# Reading a nanobody interface with a DprA winged helix domain

The starting design was a 124-residue nanobody modelled against a DprA winged helix domain-containing protein from an Acidobacteriota bacterium. All structures and binding effects described here were computed, and none was measured.

Target sequence: MRPMTPTLLSAGIARDLLTLRQEFFDMPGLCLTAPQVVRLLDVPPEAADCMLTTLLQEGYLFRTTSGAYDRRYPARVES

Starting nanobody: QVQLVESGGGLVQPGGSLRLSCAASGFTPGIYSLGWFRQDPGKEREFVAALIVVIDKTAYADSVKGRFTISRDNAKNTLYLQMNNPKPEDTAVYYCARKDIIRGGPARTRIRYWGQGTQVTVSS

Computed backbone of the complex, before any changes:
């Protein structure tokens, strides 16, 4: 299902999205499912799906054959 | 006072095994990850392995997958790195680390804590 008001939800999702992106950046080889994102960030399933879809569309993640999400490019040296 | 203390380093033969330990104390509850990093002299620290405690999820650098295993003993509040089939290129100072995940704040303000390091030398 889609969010009630995508524009209003995008502000809160944007903050949590930065957190999620950083976790994939900090941990090369990290692979997460949507339920794991729900637990990690304590967000509703719809928000987790929205964040993961955003990172897929940006080309940052790809969906594995088991339905999890993995980073498309090798991890960078941490700063 | 928060503290991470590594132990178990030393000299190991290629193909052998070694287990590193990290005793943690003084930390408050929260969402966090525990990890191992390593560093050669004159280089930046390199990620080795991590455990996200709340979801019991591990991640490994490609260079150590299948050879190293991260685990935790909750009763002893101790993190381990089991190093099987070590190679000369695994020679480094190994550091235990904790990273608190602060939801709702800027992602770049996440706090990371480090131990003193323990030397692992794999003979060539």

Residues are numbered sequentially along each chain, not by an antibody scheme.

The nanobody's framework residue F47 and CDR2 residues A50, I52 and A59 covered a target loop containing M27, P28 and L30. Its V54 and I55 met the target helix bearing Q36, R39 and L40. From CDR3, K99 formed salt bridges with target E23 and D26, and R112 with D26. Each variant was compared with the reference, the best design up to that point.

## I55Y

Binder I55, in CDR2, rested against target Q36 and R39. Tyrosine here ranked far worse. No reliable pose emerged, so its contacts are unknown, but the large ring may not have fitted beside the helix.

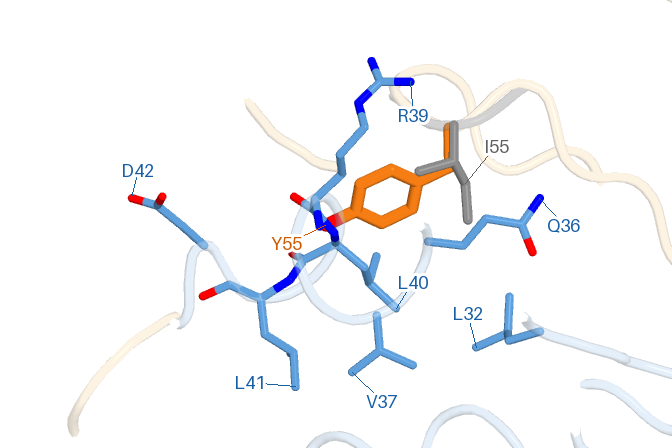
I55Y is overlaid on the earlier pose near target Q36, R39 and L40, with the old side chain gray, the new one orange and target residues blue. The close-ups each come from a single predicted structure, whose polar contacts are dashed; the text goes by what most predictions agree on, which may be fewer bonds.

## S33D/A107L

Binder S33, in CDR1, grazed target M27, while A107, in CDR3, grazed T19. The pair left the ranking about the same. L107 settled against target L18, and D33 met M27 but lay near the like-charged E23. Hydrophobic gain and charge repulsion may have cancelled.

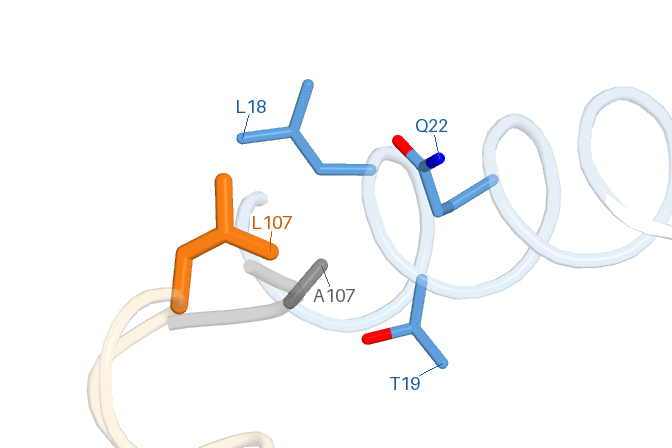
A107L is shown with target L18, T19 and Q22.

## K57L

In CDR2, K57 lay against target C31 and hydrogen-bonded to its backbone. The calculation disfavored leucine. L57 only brushed target L30, C31, L32 and Q36, apparently giving up the hydrogen bond without gaining a snug fit.

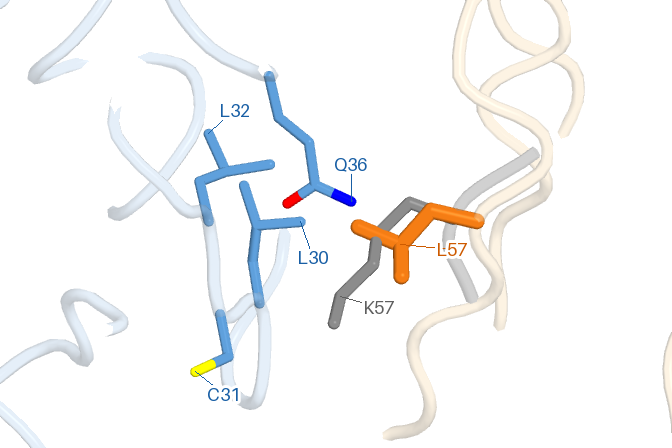
K57L is shown with target L30, C31, L32 and Q36.

## I101G/R103I

Within CDR3, I101 contacted target E23, and R103 lay along L41 and D42. This variant ranked far worse and could not be placed confidently. Losing both side chains may have loosened the loop's hold, though their shares cannot be separated here.

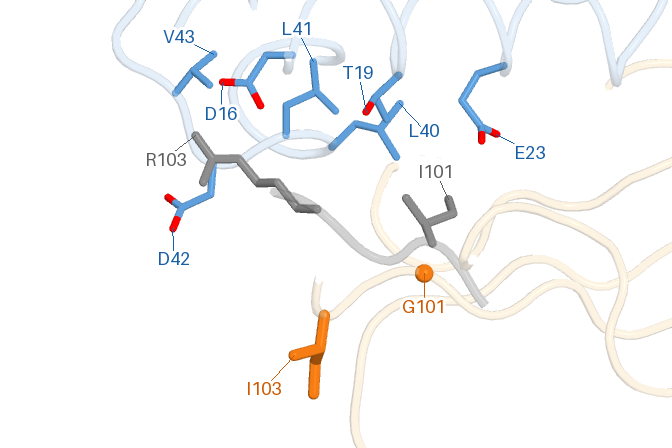
I101G and R103I are overlaid on the earlier pose near target E23, L41 and D42.

## I55N/G105S

Binder I55 sat against target Q36 and R39, whereas G105, in CDR3, had no consistent partner. The combination was strongly disfavored, and its pose was uncertain. Asparagine offers less nonpolar surface than isoleucine, and serine restricts the backbone more than glycine, so either could have contributed.

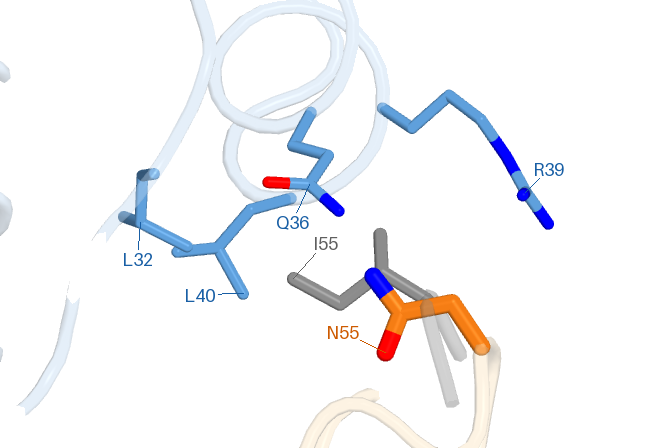
I55N is overlaid on the earlier pose near target L32, Q36, R39 and L40.

## I52D

Binder I52 nestled against target M27 and L30. With aspartate, the design ranked far worse. No dependable pose was found, plausibly because burying a charge against these nonpolar side chains costs hydration and offers nothing in return.

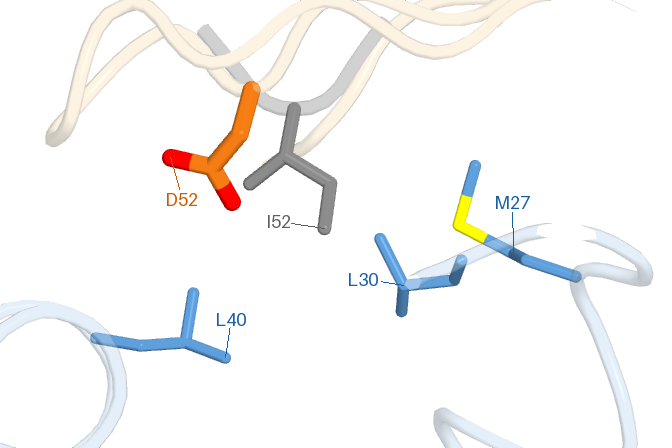
I52D is shown with target M27, L30 and L40.

## I101E/A107R

Binder I101 touched target E23, and A107 skimmed T19. The calculation showed no clear preference, so the starting design remained the reference. E101 lightly touched target L40, R107 lightly touched R15, and binder R108 picked up L41. Several contacts disappeared, including the salt bridge from binder K99 to target D26. The interface seems to have rearranged at little net cost.

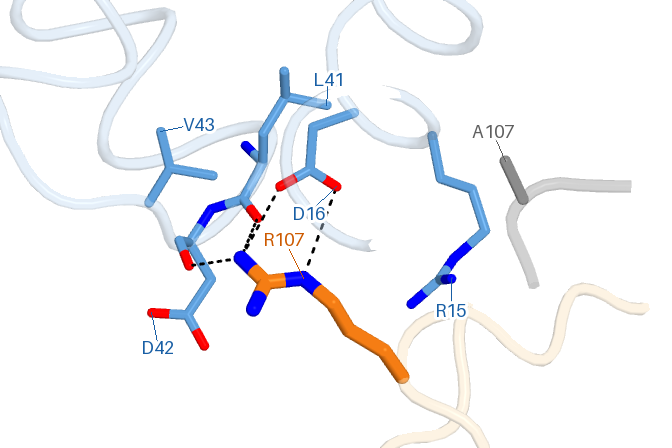
A107R is shown near target R15, D16 and D42, with the old binder laid onto the new pose.

## V54I

In CDR2, V54 leaned on target L40 and made a backbone hydrogen bond to R39. Isoleucine ranked better, and V54I entered the reference. I54 kept the L40 contact without that hydrogen bond. Its extra carbon may have fitted the leucine more closely, though the contacts alone do not explain the gain.

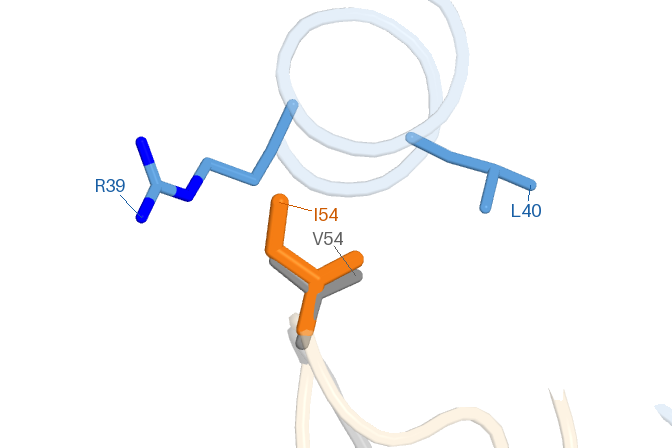
V54I is shown with target R39 and L40.

## A50F

The small side chain of binder A50 sat against target M27. The calculation strongly disfavored phenylalanine. F50 still touched M27 and binder I101 reached L40, but R110 lost target Q22 and R112 lost its salt bridge to D26. The ring probably acted as a wedge, displacing neighboring contacts.

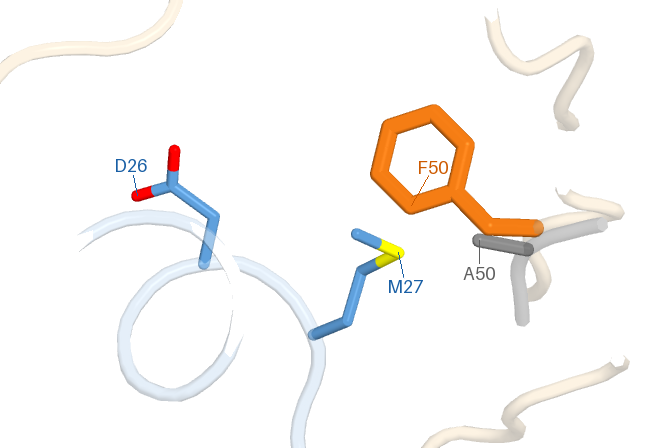
A50F is shown with target D26 and M27.

## R110T

In the reference, CDR3 residue R110 lay against target Q22 and formed a salt bridge with D26. Threonine ranked worse. T110 merely brushed target T19, while binder I101 shifted from E23 to L40. A short, neutral side chain presumably could not replace arginine's reach and charge.

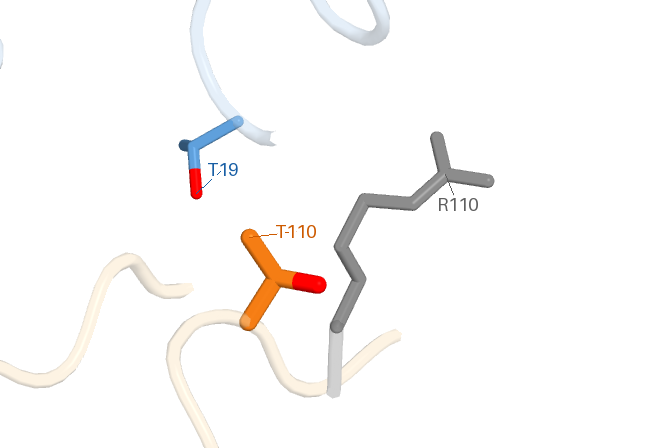
R110T is shown near target T19, with the old binder laid onto the new pose.

## R103G

Binder R103 stretched along target L41 and D42. Removing its side chain was disfavored. G103 made no lasting contact, and although binder I31 and I101 gained target L40, A59 traded L30 for M27. These adjustments apparently did not compensate for the arginine.

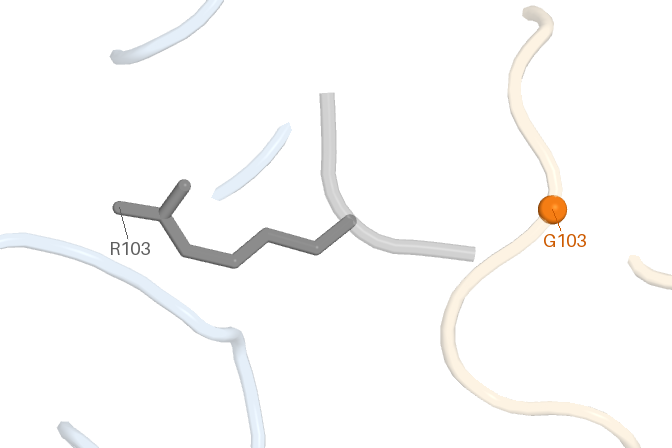
R103G is shown with the old binder laid onto the new pose and no target residue close enough to draw.

## I102P

CDR3 residue I102 had no steady partner on the target. The calculation favored proline, which was carried forward alongside V54I. P102 rested on target T19, binder I101 gained L40, and R103 hydrogen-bonded to the L40 backbone. Binder A59 also reached M27, while R110 left Q22. Proline restricts backbone rotation and may have held CDR3 in a shape suited to this surface.

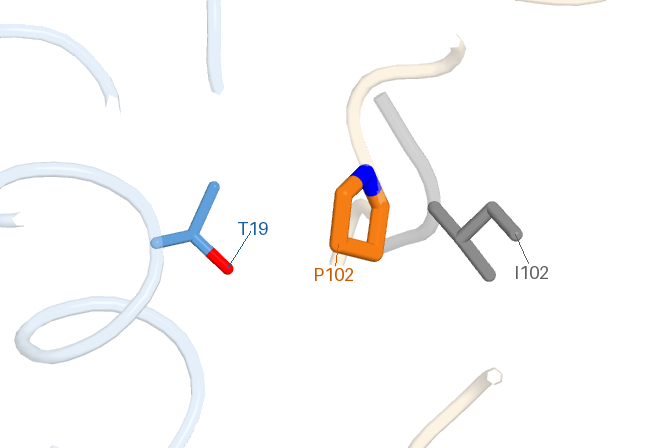
I102P is shown with target T19.

## P102E/G105T

Binder P102 sat on target T19, and G105 now made a backbone hydrogen bond to R15. Replacing both ranked far worse. The new residues only grazed those partners. Binder R103 gained a salt bridge to target D16 but lost its hydrogen bond to the R39 backbone. Proline and glycine each have unusual backbone preferences, so either substitution could have reshaped the loop.

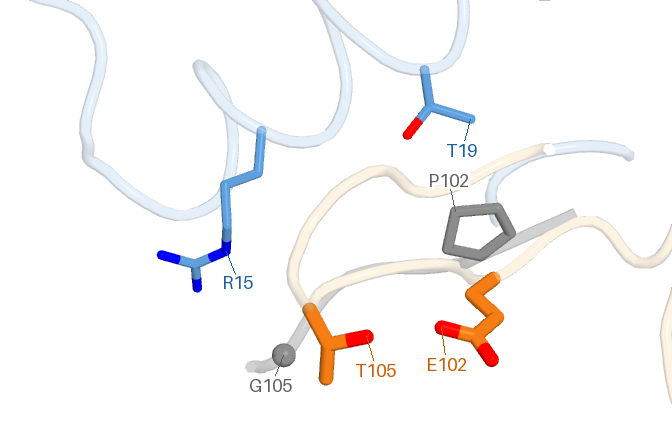
P102E and G105T are shown with target R15 and T19.

## I31R/I55Y

In CDR1, I31 lightly touched target L40, while binder I55 still met Q36 and R39. This pair was heavily disfavored and gave no trustworthy pose. Tyrosine alone had done likewise in the starting design, so it may have been sufficient, leaving the effect of R31 unknown.

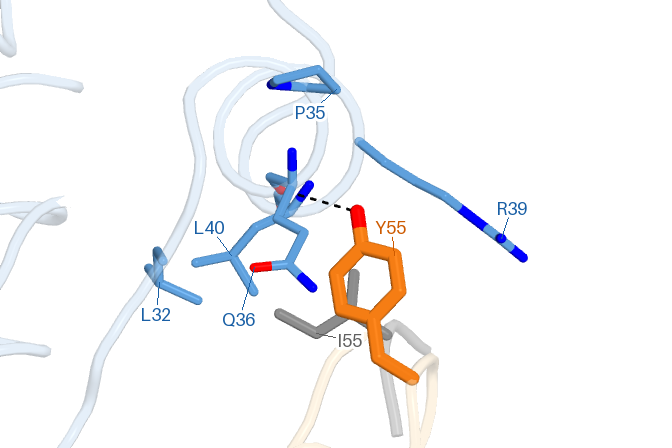
I55Y is shown with target P35, Q36, R39 and L40.

## K57V/G104R

Binder K57 contacted target C31 and hydrogen-bonded to its backbone, while G104, in CDR3, made a backbone hydrogen bond to D16. The variant ranked better, and both substitutions joined the reference.

V57 fitted against target L32 and Q36. R104 kept the backbone bond and added a salt bridge to target D16, contact with G12, and hydrogen bonds to the backbone of L41 and D42. Nearby, binder I55 exchanged Q36 for L40, and A107 gained L18. Arginine's ability to span two target segments is an appealing explanation, but valine may also have fitted where leucine had not. Neither substitution was tested alone.

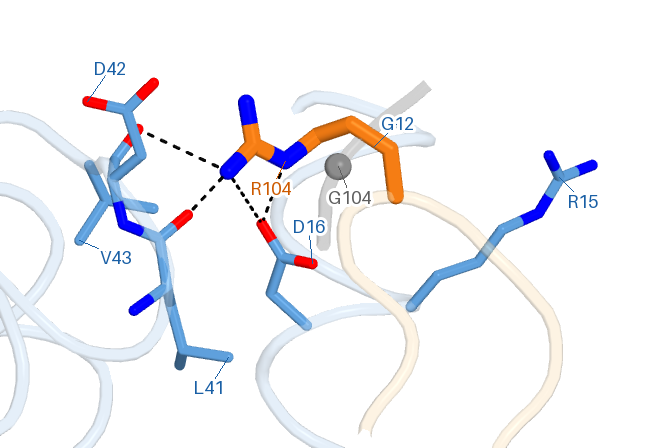
G104R is shown with target G12, D16, L41 and D42.

## R103Y

By now, binder R103 hydrogen-bonded to the backbone of target R39 and L40 while lying along L41 and D42. Tyrosine ranked worse. Y103 found no steady partner, and the backbone hydrogen bonds from binder P102 to target T19 and from R104 to D16 vanished, although R110 regained its D26 salt bridge. With the glycine result, this suggests that arginine's flexible reach and hydrogen-bond donors mattered more than bulk.

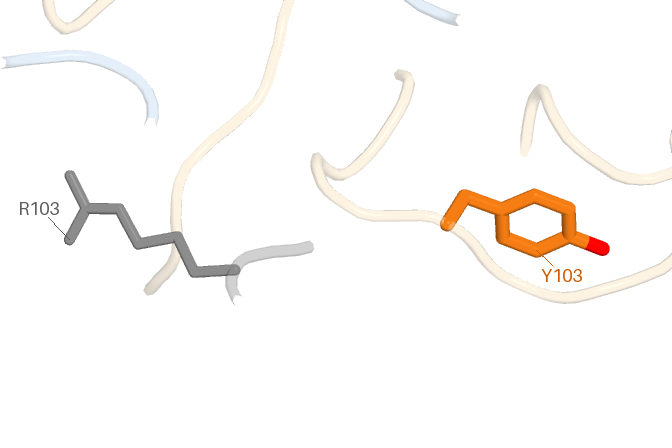
R103Y is shown with the old binder laid onto the new pose and no target residue close enough to draw.

## L51G

CDR2 residue L51 made no consistent target contact. The calculation disfavored glycine. G51 just reached target M27 and a few contacts formed elsewhere, but binder A50 lost M27, P102 lost its hydrogen bond to T19, and R104 lost its bond to L41. Leucine may have supported the interface from within the nanobody.

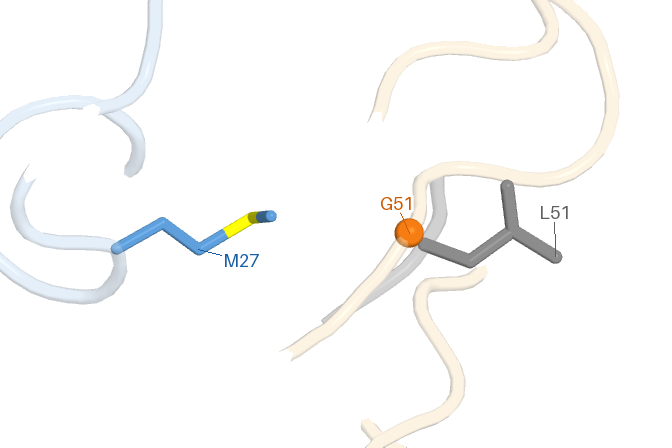
L51G is shown with target M27.

## The resulting design

The best design overall carried V54I/K57V/I102P/G104R. It ranked far better than the start, and its interface was predicted with confidence.

Final nanobody: QVQLVESGGGLVQPGGSLRLSCAASGFTPGIYSLGWFRQDPGKEREFVAALIVIIDVTAYADSVKGRFTISRDNAKNTLYLQMNNPKPEDTAVYYCARKDIPRRGPARTRIRYWGQGTQVTVSS

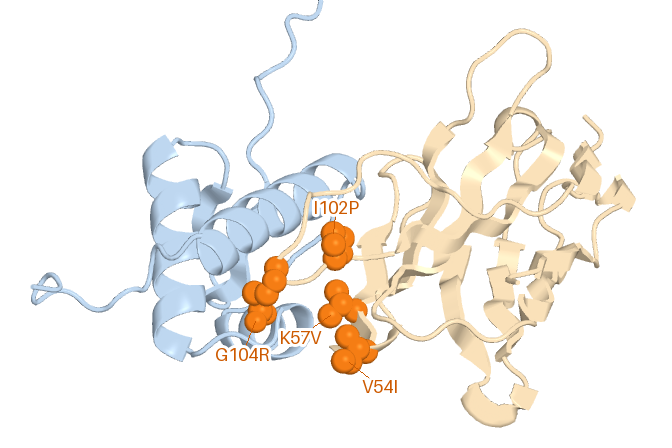
The final complex shows the target in pale blue, the binder in pale orange and the side chains that differ from the start as orange spheres.

## What this target wants from a binder

The predictions favor a closely fitting nonpolar CDR2. Binder F47, a small A50, a hydrophobic I52 and A59 covered the target's M27–L30 loop. Isoleucines at binder positions 54 and 55 suited the helix around target R39 and L40, and V57 reached L32 and Q36.

In CDR3, the predictions favor proline at 102 against target T19 and arginine at 103 along the R39–D42 stretch. Arginine at 104 linked target D16 to the L41–D42 backbone, though it was favored only together with V57. Binder K99 supplied positive charge for target E23 and D26. Arginine was also preferred to threonine at 110, although its contacts varied between designs. Positions 101 and 107 tolerated some change in paired substitutions.

The calculations argue against aromatic bulk at binder positions 50 and 55, negative charge at 52, leucine at 57, and replacing R103 with glycine or tyrosine. They also favor keeping L51, which seems to matter without directly holding the target. G105 is prudent to retain, though it was only ever changed alongside another residue.